The target is a transporter substrate-binding domain-containing protein from Alteromonadales, and the sequence shown may be one domain of it.

Target sequence: MDKNNRFYLALLFWFCSAFAIAGAQEPLRVVTEHLPPYQIVSDNRLVAGTSYLLMKEVLKRAGYPVQIEVLPWARAYQTALAVKNVVIFSMTRSREREALFHWIGELRTLNYTFYSVKGNIDVRMNSIEQALHYTVVAARNSVEADILQQQGFKHGKNLILTAGYLQAWQLLLQGHADITYANELIGDSIHTSLGKEFPSFVKQPYAGMQPVLYVAANKTTDAEIINRLSRALLAVKKDGTFDKILSRQLHIP

Starting binder, a minibinder of 88 residues: MIEKIISYLRKLNFKEEEEEILKFLKKLEESGEEGEETLEILLSISKAALEAVENGEVDLKDAKETLKIIFEPAMENPGFLIKQMRYP

Predicted complex (target, then binder):
């Protein structure tokens, strides 16, 4: 092999190495939390849940590995903010978060409604206008409190804020508020956590504004990732697979 | 807990911001259960940011900018931090 062939082979090797490095992108990471029934963890692995199944299908159609990391929410959220090419899902969209992320799309509307004490015939609401006549209780700094304030409930007037979720239900049971706002999975079963054998609360017919869970990625995420996931999610929704997964896999513990 | 947070932030190049952040952390220490909860969250995220830099997941400049995005709104309203870091 003459000197010219050696130079071309060295240049070709250098070019191939540079092209391979330039063509390699940071791998996609997908993060979320344990959030039954939407994401269910067993043996430190995400194994079930409607949002899990939706994201598996989206990743498959987008041509990415179906690999999802489960972390405590604070860690998942911080990772999605800090690390390039991290997608987070089952996240609510708020004013504070709006500018921090690309919002790829909606995964699901949560099933929330208002609850009153069983037998309290004075509470009946079919609209926001009727609801605003009642005193509502919610945990401070919660999704519930945020949604209630957006709908017109006011702290110090018709909104009581508590230190935790259980305290909100205790105040409701004691008659210090007329209603609370909650995920139906919690509200349908919370009486057991209060030491009650039978259901102590009933759902109102007016469900209020529903929280919506999204797929999102920070602003530094590669445009190809955003585009492929957005198209895949849209396709899953348009062909009926989205609704099929939601209807078959929703189990309330 | 404040000393640990400051230790992590020093390793993340927060020297110029340290005085303002320390004043805020001491104010949280005086704010009862919400202040204590906020301090625990700030400890956790500061530690995780440093670990991400040490593991090569993010460079120091980007980790610092991300922590500033979290700290600056928290200094104005700690309740926003609790909401962001505890609830989806």
């Amino acid at each position: 092999m003459d000197k010219n062939n050696r130079f071309y082979l060295a240049l070709l090797f250098w070019f191939c190495s540079a092209f391979a490095i330039a063509g390699a992108q940071e791998p996609l990471r997908v993060v979320t939390e344990h959030l039954p029934p939407y994401q269910i963890v067993s043996d430190n692995r995400l194994v079930a849940g409607t949002s899990y199944l939706l994201m598996k299908e989206v990743l498959k159609r987008a041509g990415y590995p179906v690999q999802i990391e489960v972390l405590p929410w604070a860690r998942a959220y911080q990772t999605a903010l800090a690390v390039k090419n991290v997608v987070i899902f089952s996240m609510t969209r708020s004013r504070e978060r709006e500018a921090l992320f690309h919002w790829i799309g909606e995964l699901r509307t949560l099933n929330y409604t208002f609850y009153s004490v069983k037998g309290n015939i004075d509470v009946r609401m079919n609209s926001i206008e009727q609801a605003l006549h009642y005193t509502v209780v919610a945990a401070r700094n919660s999704v519930e409190a945020d949604i209630l304030q957006q709908q017109g409930f006011k702290h110090g007037k018709n909104l009581i804020l508590t230190a935790g979720y259980l305290q909100a239900w205790q105040l409701l049971l004691q008659g210090h508020a007329d209603i609370t706002y909650a995920n139906e999975l919690i509200g349908d079963s919370i009486h057991t956590s209060l030491g009650k054998e039978f259901p102590s609360f009933v759902k109102q017919p007016y469900a209020g504004m529903q929280p919506v869970l999204y797929v999102a990625a920070n602003k530094t995420t590669d445009a190809e990732i955003i585009n492929r996931l957005s198209r895949a999610l849209l396709a899953v929704k348009k062909d009926g697979t989205f609704d099929k997964i939601l209807s078959r896999q929703l189990h309330i513990p | 807990m404040i000393e640990k947070i400051i230790s992590y932030l020093r390793k993340l190049n927060f020297k110029e911001e340290e005085e303002e952040i320390l004043k805020f952390l001491k104010k949280l220490e005086e704010s009862g259960e919400e202040g204590e909860e906020t301090l625990e969250i700030l400890l956790s995220i500061s530690k995780a940011a440093l670990e991400a830099v040490e593991n090569g997941e993010v460079d120091l400049k980007d980790a610092k900018e991300t922590l500033k995005i979290i700290f600056e709104p928290a200094m104005e309203n700690p309740g926003f931090l609790i909401k962001q870091m505890r609830y989806p």

Every structure and every verdict on binding below comes from computational prediction; nothing has been measured.

### Step 1: p.Gln84Asp

p.Gln84Asp and its consequence for complex formation with the target: a predicted loss, so the starting design remains the running best. Gln84 sits in the binder's last helix. Its backbone hydrogen-bonds to the target's Trp73 and Arg97, while its side chain hydrogen-bonds to Tyr77 and Arg97 and lies against both. With Asp84 the model settles on no interface it trusts, so there are no new contacts to read. Asp could in principle attract Arg97, but it is shorter than Gln and lacks the amide, which may cost it the reach to serve both target residues.

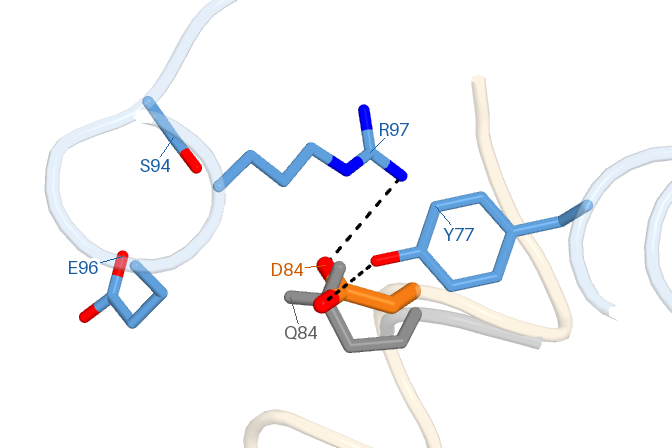
Close-up of p.Gln84Asp on the binder, old side chain gray and new one orange, with the target's Tyr77, Ser94, Glu96 and Arg97 in blue. Dashes in these pictures mark polar contacts in a single prediction; some don't hold up in repeat predictions, and the text doesn't count them.

### Step 2: p.Tyr87Gln

From what the model says, p.Tyr87Gln likely diminishes binding, and the starting design stays in place. Tyr87 is the binder's second-to-last residue, in the loop after the final helix. Its backbone hydrogen-bonds to the target's Trp73 and Arg97, and its ring rests on Asn141, Ser142 and Tyr165. The Gln87 variant gives no reliable arrangement to compare. Gln can form hydrogen bonds but has no aromatic ring, and the loss of that broad surface is a plausible cause.

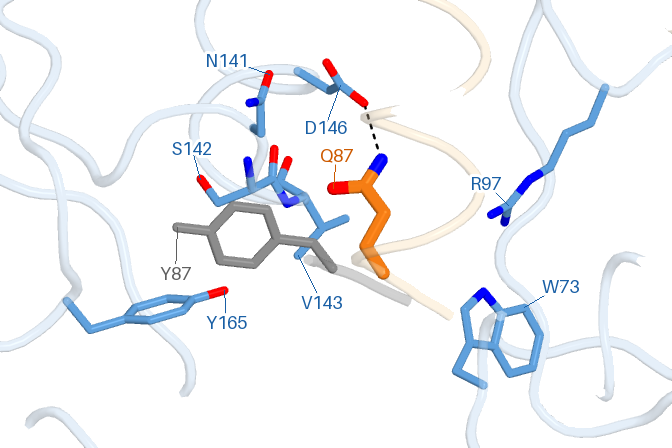
Close-up of p.Tyr87Gln on the binder, with the target's Trp73, Arg97, Asn141, Ser142, Val143, Asp146 and Tyr165.

### Step 3: p.Phe80Gln

Swap in p.Phe80Gln and the binder ends up a stronger one by prediction; the change is carried forward and defines the new running best. Residue 80 lies in the last helix, where Phe packs against the target's Glu96. Gln packs there too, and its polar amide is probably better company for a charged carboxylate than a greasy ring. Other contacts shift as well. The binder's Ser44 gains hydrogen bonds to Gln78, through both backbone and side chain, and Ile69 now packs on Ala99. In exchange, Ile45 loses its packing on Gln78, Lys83 its salt bridge with Glu96, and Tyr87 its contact with Tyr165.

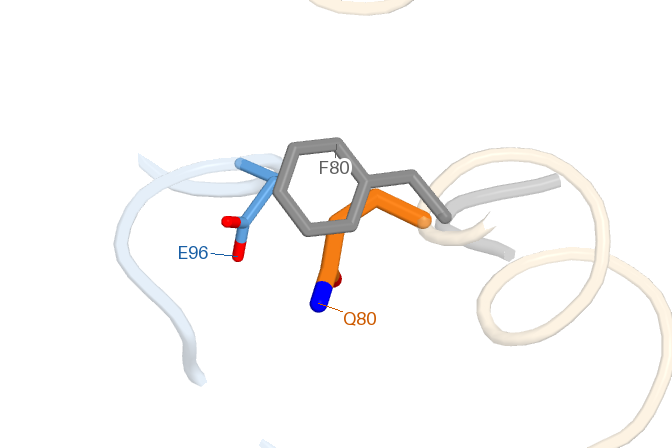
Close-up of p.Phe80Gln on the binder, with the target's Glu96.

### Step 4: p.Pro88Leu

p.Pro88Leu and its consequence for complex formation with the target: a large predicted loss. The running best keeps Pro88, the binder's last residue. This proline packs on the target's Glu33, Leu35 and Trp73, and its backbone hydrogen-bonds to Thr92 and Arg97. With Leu88 the model no longer commits to a way of docking. Leu is nonpolar too, so greasiness alone does not seem to be enough; the compact, rigid ring of proline may fit this spot better than a longer, flexible chain.

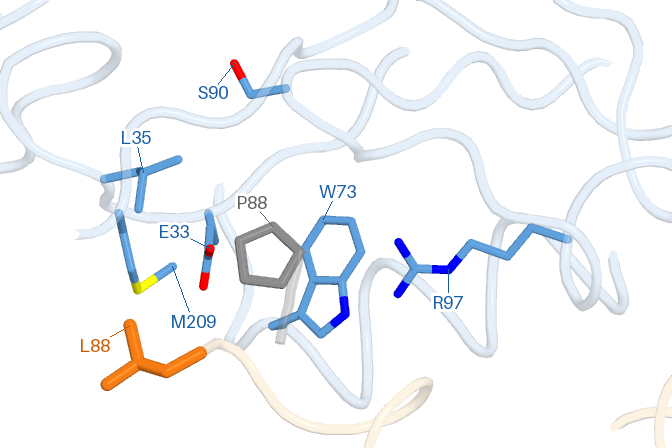
Close-up of p.Pro88Leu, the variant laid onto the earlier design's pose, with the target's Glu33, Leu35, Trp73, Ser90, Arg97 and Met209.

### Step 5: p.Arg86Glu

From what the model says, p.Arg86Glu likely diminishes binding, and Arg86 stays. The residue is near the end of the last helix, where it only grazes the target's Trp73. Glu86 grazes the same tryptophan and nothing more, so the contacts do not account for the result. What does change is the charge, from positive to negative, and this stretch of the target may simply favor a positive side chain.

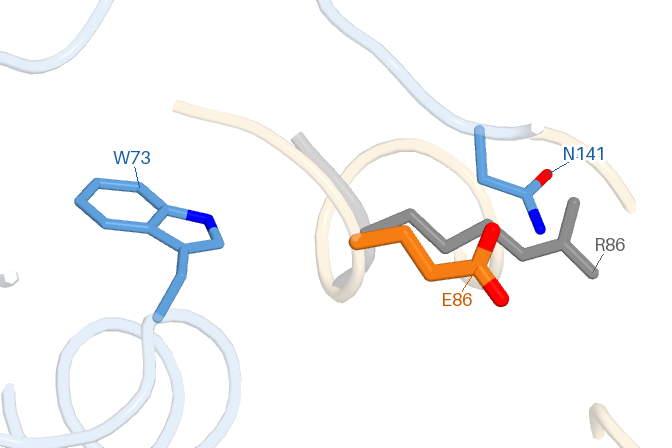
Close-up of p.Arg86Glu, the old binder laid onto the new pose, with the target's Trp73 and Asn141.

### Step 6: p.Val58Trp

Swap in p.Val58Trp and the binder ends up much weaker, according to the model; the running best is unchanged. Val58 sits in the loop between the binder's third and fourth helices and packs on the target's Thr220. With Trp58 the predicted complex loses its definition, and no replacement contacts can be described. A large, mostly nonpolar side chain is probably a poor match for a spot whose one listed neighbor is a polar threonine.

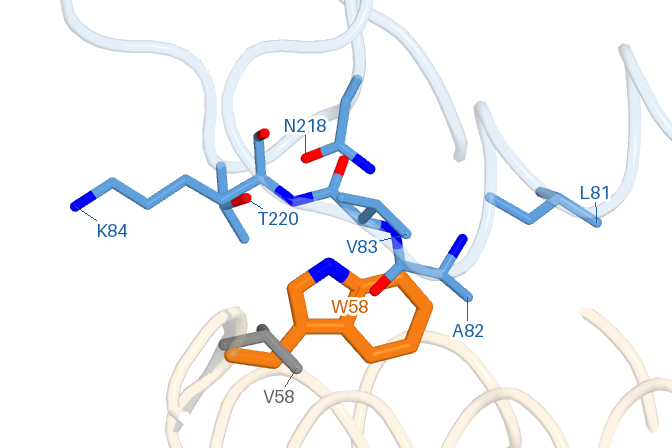
Close-up of p.Val58Trp, the variant laid onto the earlier design's pose, with the target's Leu81, Ala82, Val83, Lys84, Asn218 and Thr220.

### Step 7: p.Tyr87Glu

p.Tyr87Glu and its consequence for complex formation with the target: a predicted loss, leaving Tyr87 in the running best. This time the variant has a readable interface. Its backbone keeps the hydrogen bonds to Trp73 and Arg97, and Glu87 even gains one to the target's Tyr165. But its negative charge also comes close to Glu144, and the neighboring Pro88 loses its packing on Glu33. Repulsion between like charges may contribute, though uncharged Gln also fared worse here, so the missing aromatic ring remains the broader suspect.

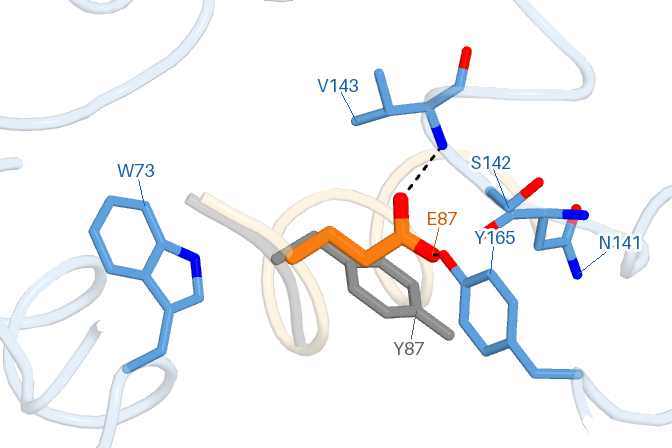
Close-up of p.Tyr87Glu, the old binder laid onto the new pose, with the target's Trp73, Asn141, Ser142, Val143 and Tyr165.

### Step 8: p.Val58Leu

From what the model says, p.Val58Leu likely diminishes binding, and Val58 is retained. The starting point is the same as for Trp: a loop valine packed on the target's Thr220. Leu is a far smaller step up in size, yet the model again offers no dependable interface. The inference from Trp carries over: extra nonpolar bulk seems to find nothing suitable to rest on here.

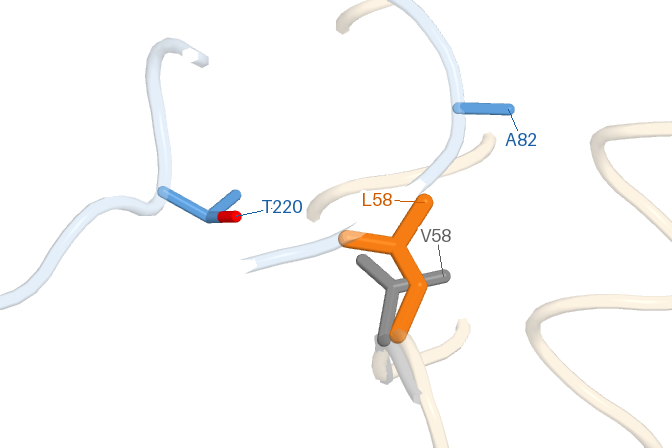
Close-up of p.Val58Leu, the variant laid onto the earlier design's pose, with the target's Ala82 and Thr220.

### Step 9: p.Tyr87Ser

Swap in p.Tyr87Ser and the binder ends up a weaker one in the prediction, so tyrosine stays once more. Ser87 keeps both backbone hydrogen bonds, to the target's Trp73 and Arg97, and the binder's Lys83 gains packing on Asp146. On the contacts alone, then, the loss is unexplained. Ser is small and polar, and what it shares with Gln and Glu is the absence of an aromatic ring. That is the simplest reading of all three results at this position.

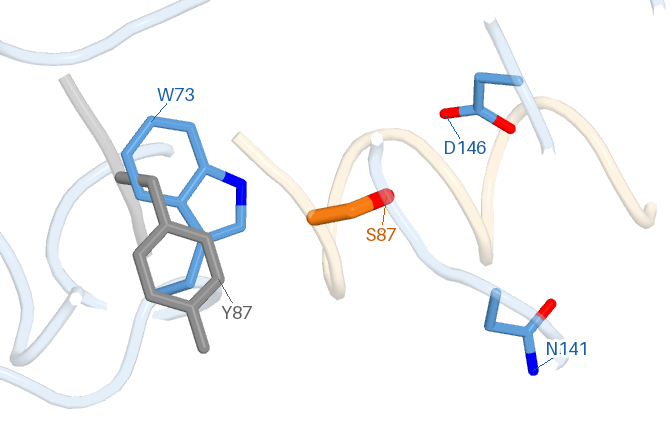
Close-up of p.Tyr87Ser, the old binder laid onto the new pose, with the target's Trp73, Asn141 and Asp146.

### Step 10: p.Arg86Gln

p.Arg86Gln and its consequence for complex formation with the target: a predicted loss, and the running best holds. Arg86 makes only a fleeting contact with the target's Trp73. Gln86 touches Trp73 just as lightly, brushes Asn141 as well, and the binder's Lys83 now packs on Asn141. Slightly more contact therefore comes with a worse verdict, which the contacts cannot explain. Both Gln and Glu remove the positive charge, so that charge may be what matters.

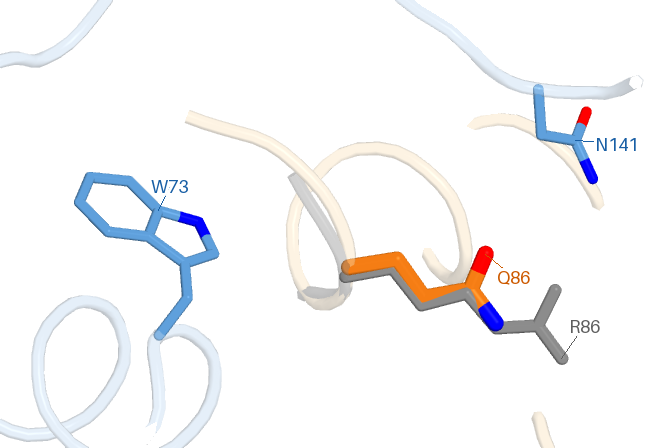
Close-up of p.Arg86Gln, the old binder laid onto the new pose, with the target's Trp73 and Asn141.

### Step 11: p.Gln84Asp, on the newer background

From what the model says, p.Gln84Asp likely diminishes binding, this time by a wide margin, and Gln84 stays. The change is the one from the first step, now made in a binder that carries Gln80. Here Gln84 hydrogen-bonds through its backbone to the target's Trp73 and Arg97, and through its side chain to Arg97, while packing on Tyr77 and Arg97. As before, Asp84 leaves the model without a convincing complex. The shorter acid again looks like a poor stand-in for the longer amide.

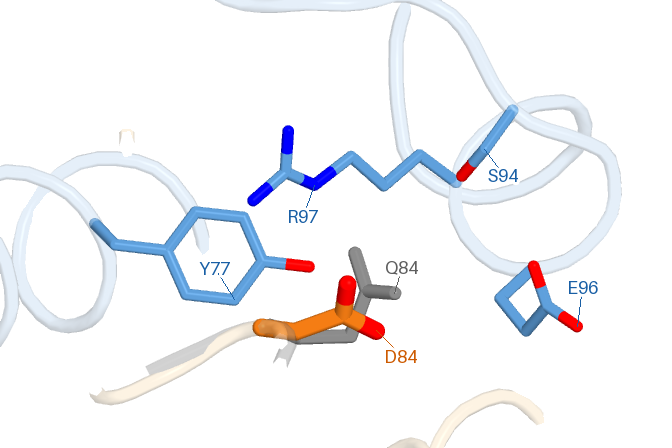
Close-up of p.Gln84Asp, the variant laid onto the earlier design's pose, with the target's Tyr77, Ser94, Glu96 and Arg97.

### Step 12: p.Val58Gln

Swap in p.Val58Gln and the binder ends up a stronger one, the model predicts; the change joins Gln80 in the new running best. In place of valine's packing on Thr220, the side chain of Gln58 hydrogen-bonds to the target's backbone at Ala82 and Lys84 and packs on Val83 and Lys84. Gln is about the size of Leu, so its polarity is the likely advantage. Around it, the binder's Ala52 packs on Val83, Thr66 packs on Ala82, and Asp62 forms a salt bridge with Lys84. Two contacts disappear: Ile69 with Ala99 and Ile70 with Leu100.

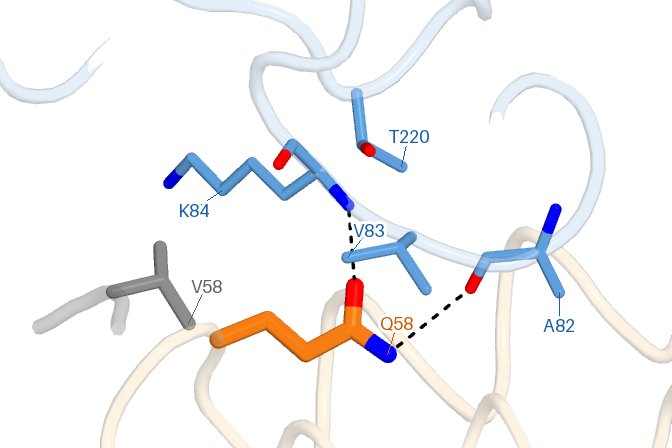
Close-up of p.Val58Gln on the binder, with the target's Ala82, Val83, Lys84 and Thr220.

### Step 13: p.Ala49Asp

p.Ala49Asp and its consequence for complex formation with the target: a large predicted loss, so Ala49 remains. This alanine, in the third helix, just reaches the target's Ala82, and Asp49 does no more. The visible damage is nearby. Ala52 loses its packing on Val83, Gln58 its hydrogen bond to the backbone of Lys84, and Asp62 its salt bridge with Lys84. A charge placed beside a nonpolar alanine, with no partner of its own, is a likely source of the trouble.

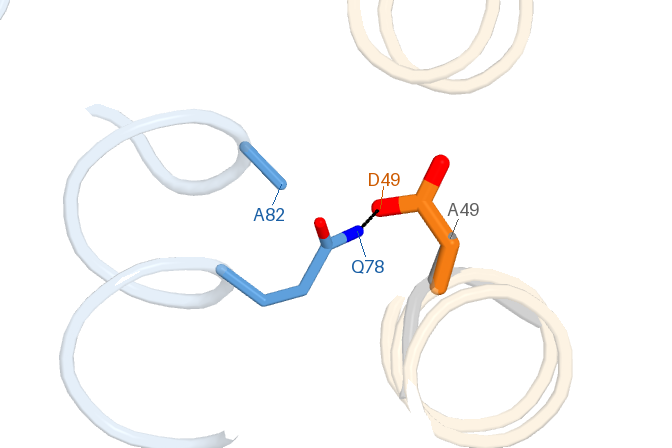
Close-up of p.Ala49Asp, the old binder laid onto the new pose, with the target's Gln78 and Ala82.

### Step 14: p.Ala48Ile

From what the model says, p.Ala48Ile likely enhances binding, and it is carried forward with Gln58 and Gln80 into a new running best. Residue 48 is next door to Ala49 in the third helix. Alanine there makes only slight contact with the target's Gln78, Ala82 and Val83, whereas Ile48 packs firmly on Gln78 and Ala82. The larger nonpolar side chain probably covers surface that alanine leaves open.

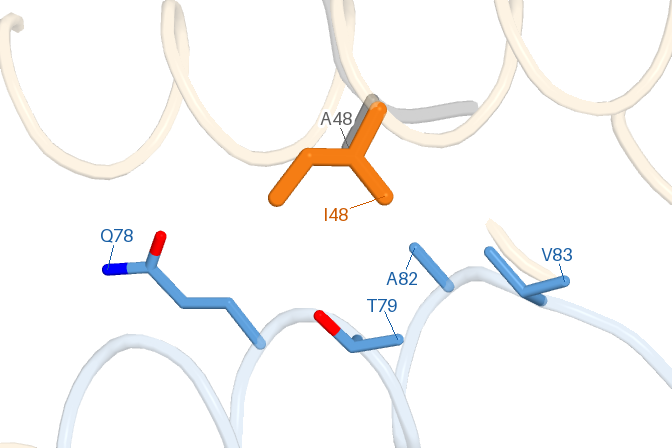
Close-up of p.Ala48Ile on the binder, with the target's Gln78, Thr79, Ala82 and Val83.

### Step 15: p.Ala49Glu

Swap in p.Ala49Glu and the binder ends up much weaker by the model's reckoning; the running best keeps Ala49. The alanine still makes only slight contact with the target's Ala82. With Glu49 the model can no longer place the binder with any assurance. Glu is longer than Asp but carries the same charge, and both do badly, which fits the idea that an acid is unwelcome beside this nonpolar patch.

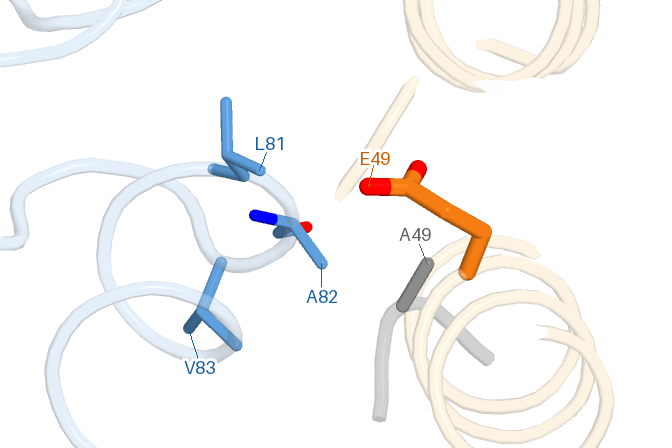
Close-up of p.Ala49Glu on the binder, with the target's Leu81, Ala82 and Val83.

### The design that remains

The overall best is the starting binder with p.Ala48Ile + p.Val58Gln + p.Phe80Gln. It is predicted to bind far better than the start, through an interface the model holds with confidence.

Final binder sequence: MIEKIISYLRKLNFKEEEEEILKFLKKLEESGEEGEETLEILLSISKIALEAVENGEQDLKDAKETLKIIFEPAMENPGQLIKQMRYP

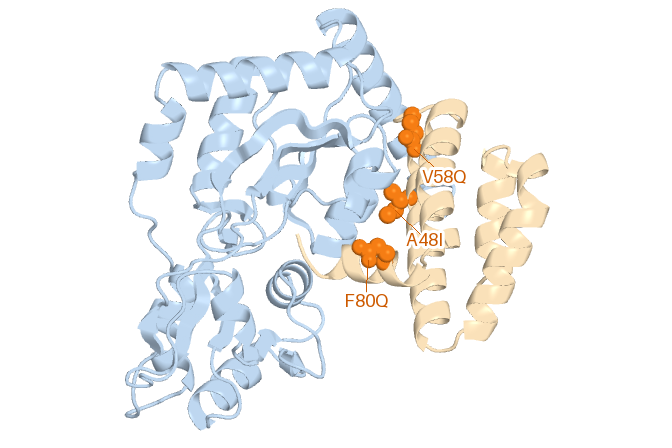
The whole final complex, target in pale blue and binder in pale orange, with the side chains that differ from the start shown as orange spheres.

### What this target wants from a binder

The predictions favor a binder that holds two neighboring regions of the target. At the first, around Trp73, Tyr77, Thr92 and Arg97, the binder's C-terminal end does the work. Position 84 favors Gln over the shorter, charged Asp. Position 87 favors Tyr: Gln, Glu and Ser all fare worse, even where the backbone hydrogen bonds survive. In the final model Tyr87 packs on Val143 and Asp146 and hydrogen-bonds to Asp146. Position 88 favors Pro, with Leu the only alternative tried. Position 86 favors Arg over Glu and Gln, perhaps for its charge, and in the final model it hydrogen-bonds to Asn141. Beside Glu96, position 80 favors polar Gln over Phe.

The second region runs from Gln78 to Lys84. Position 48 favors a nonpolar side chain large enough to cover Gln78 and Ala82. Position 49, next to it, favors small, uncharged Ala; acids there are best avoided. Position 58 favors a polar side chain that can reach the target's backbone at Ala82 and Lys84, and disfavors the nonpolar bulk of Leu or Trp. Asp62 pairs with Lys84 in the final model and looks worth keeping, although no change tests it directly.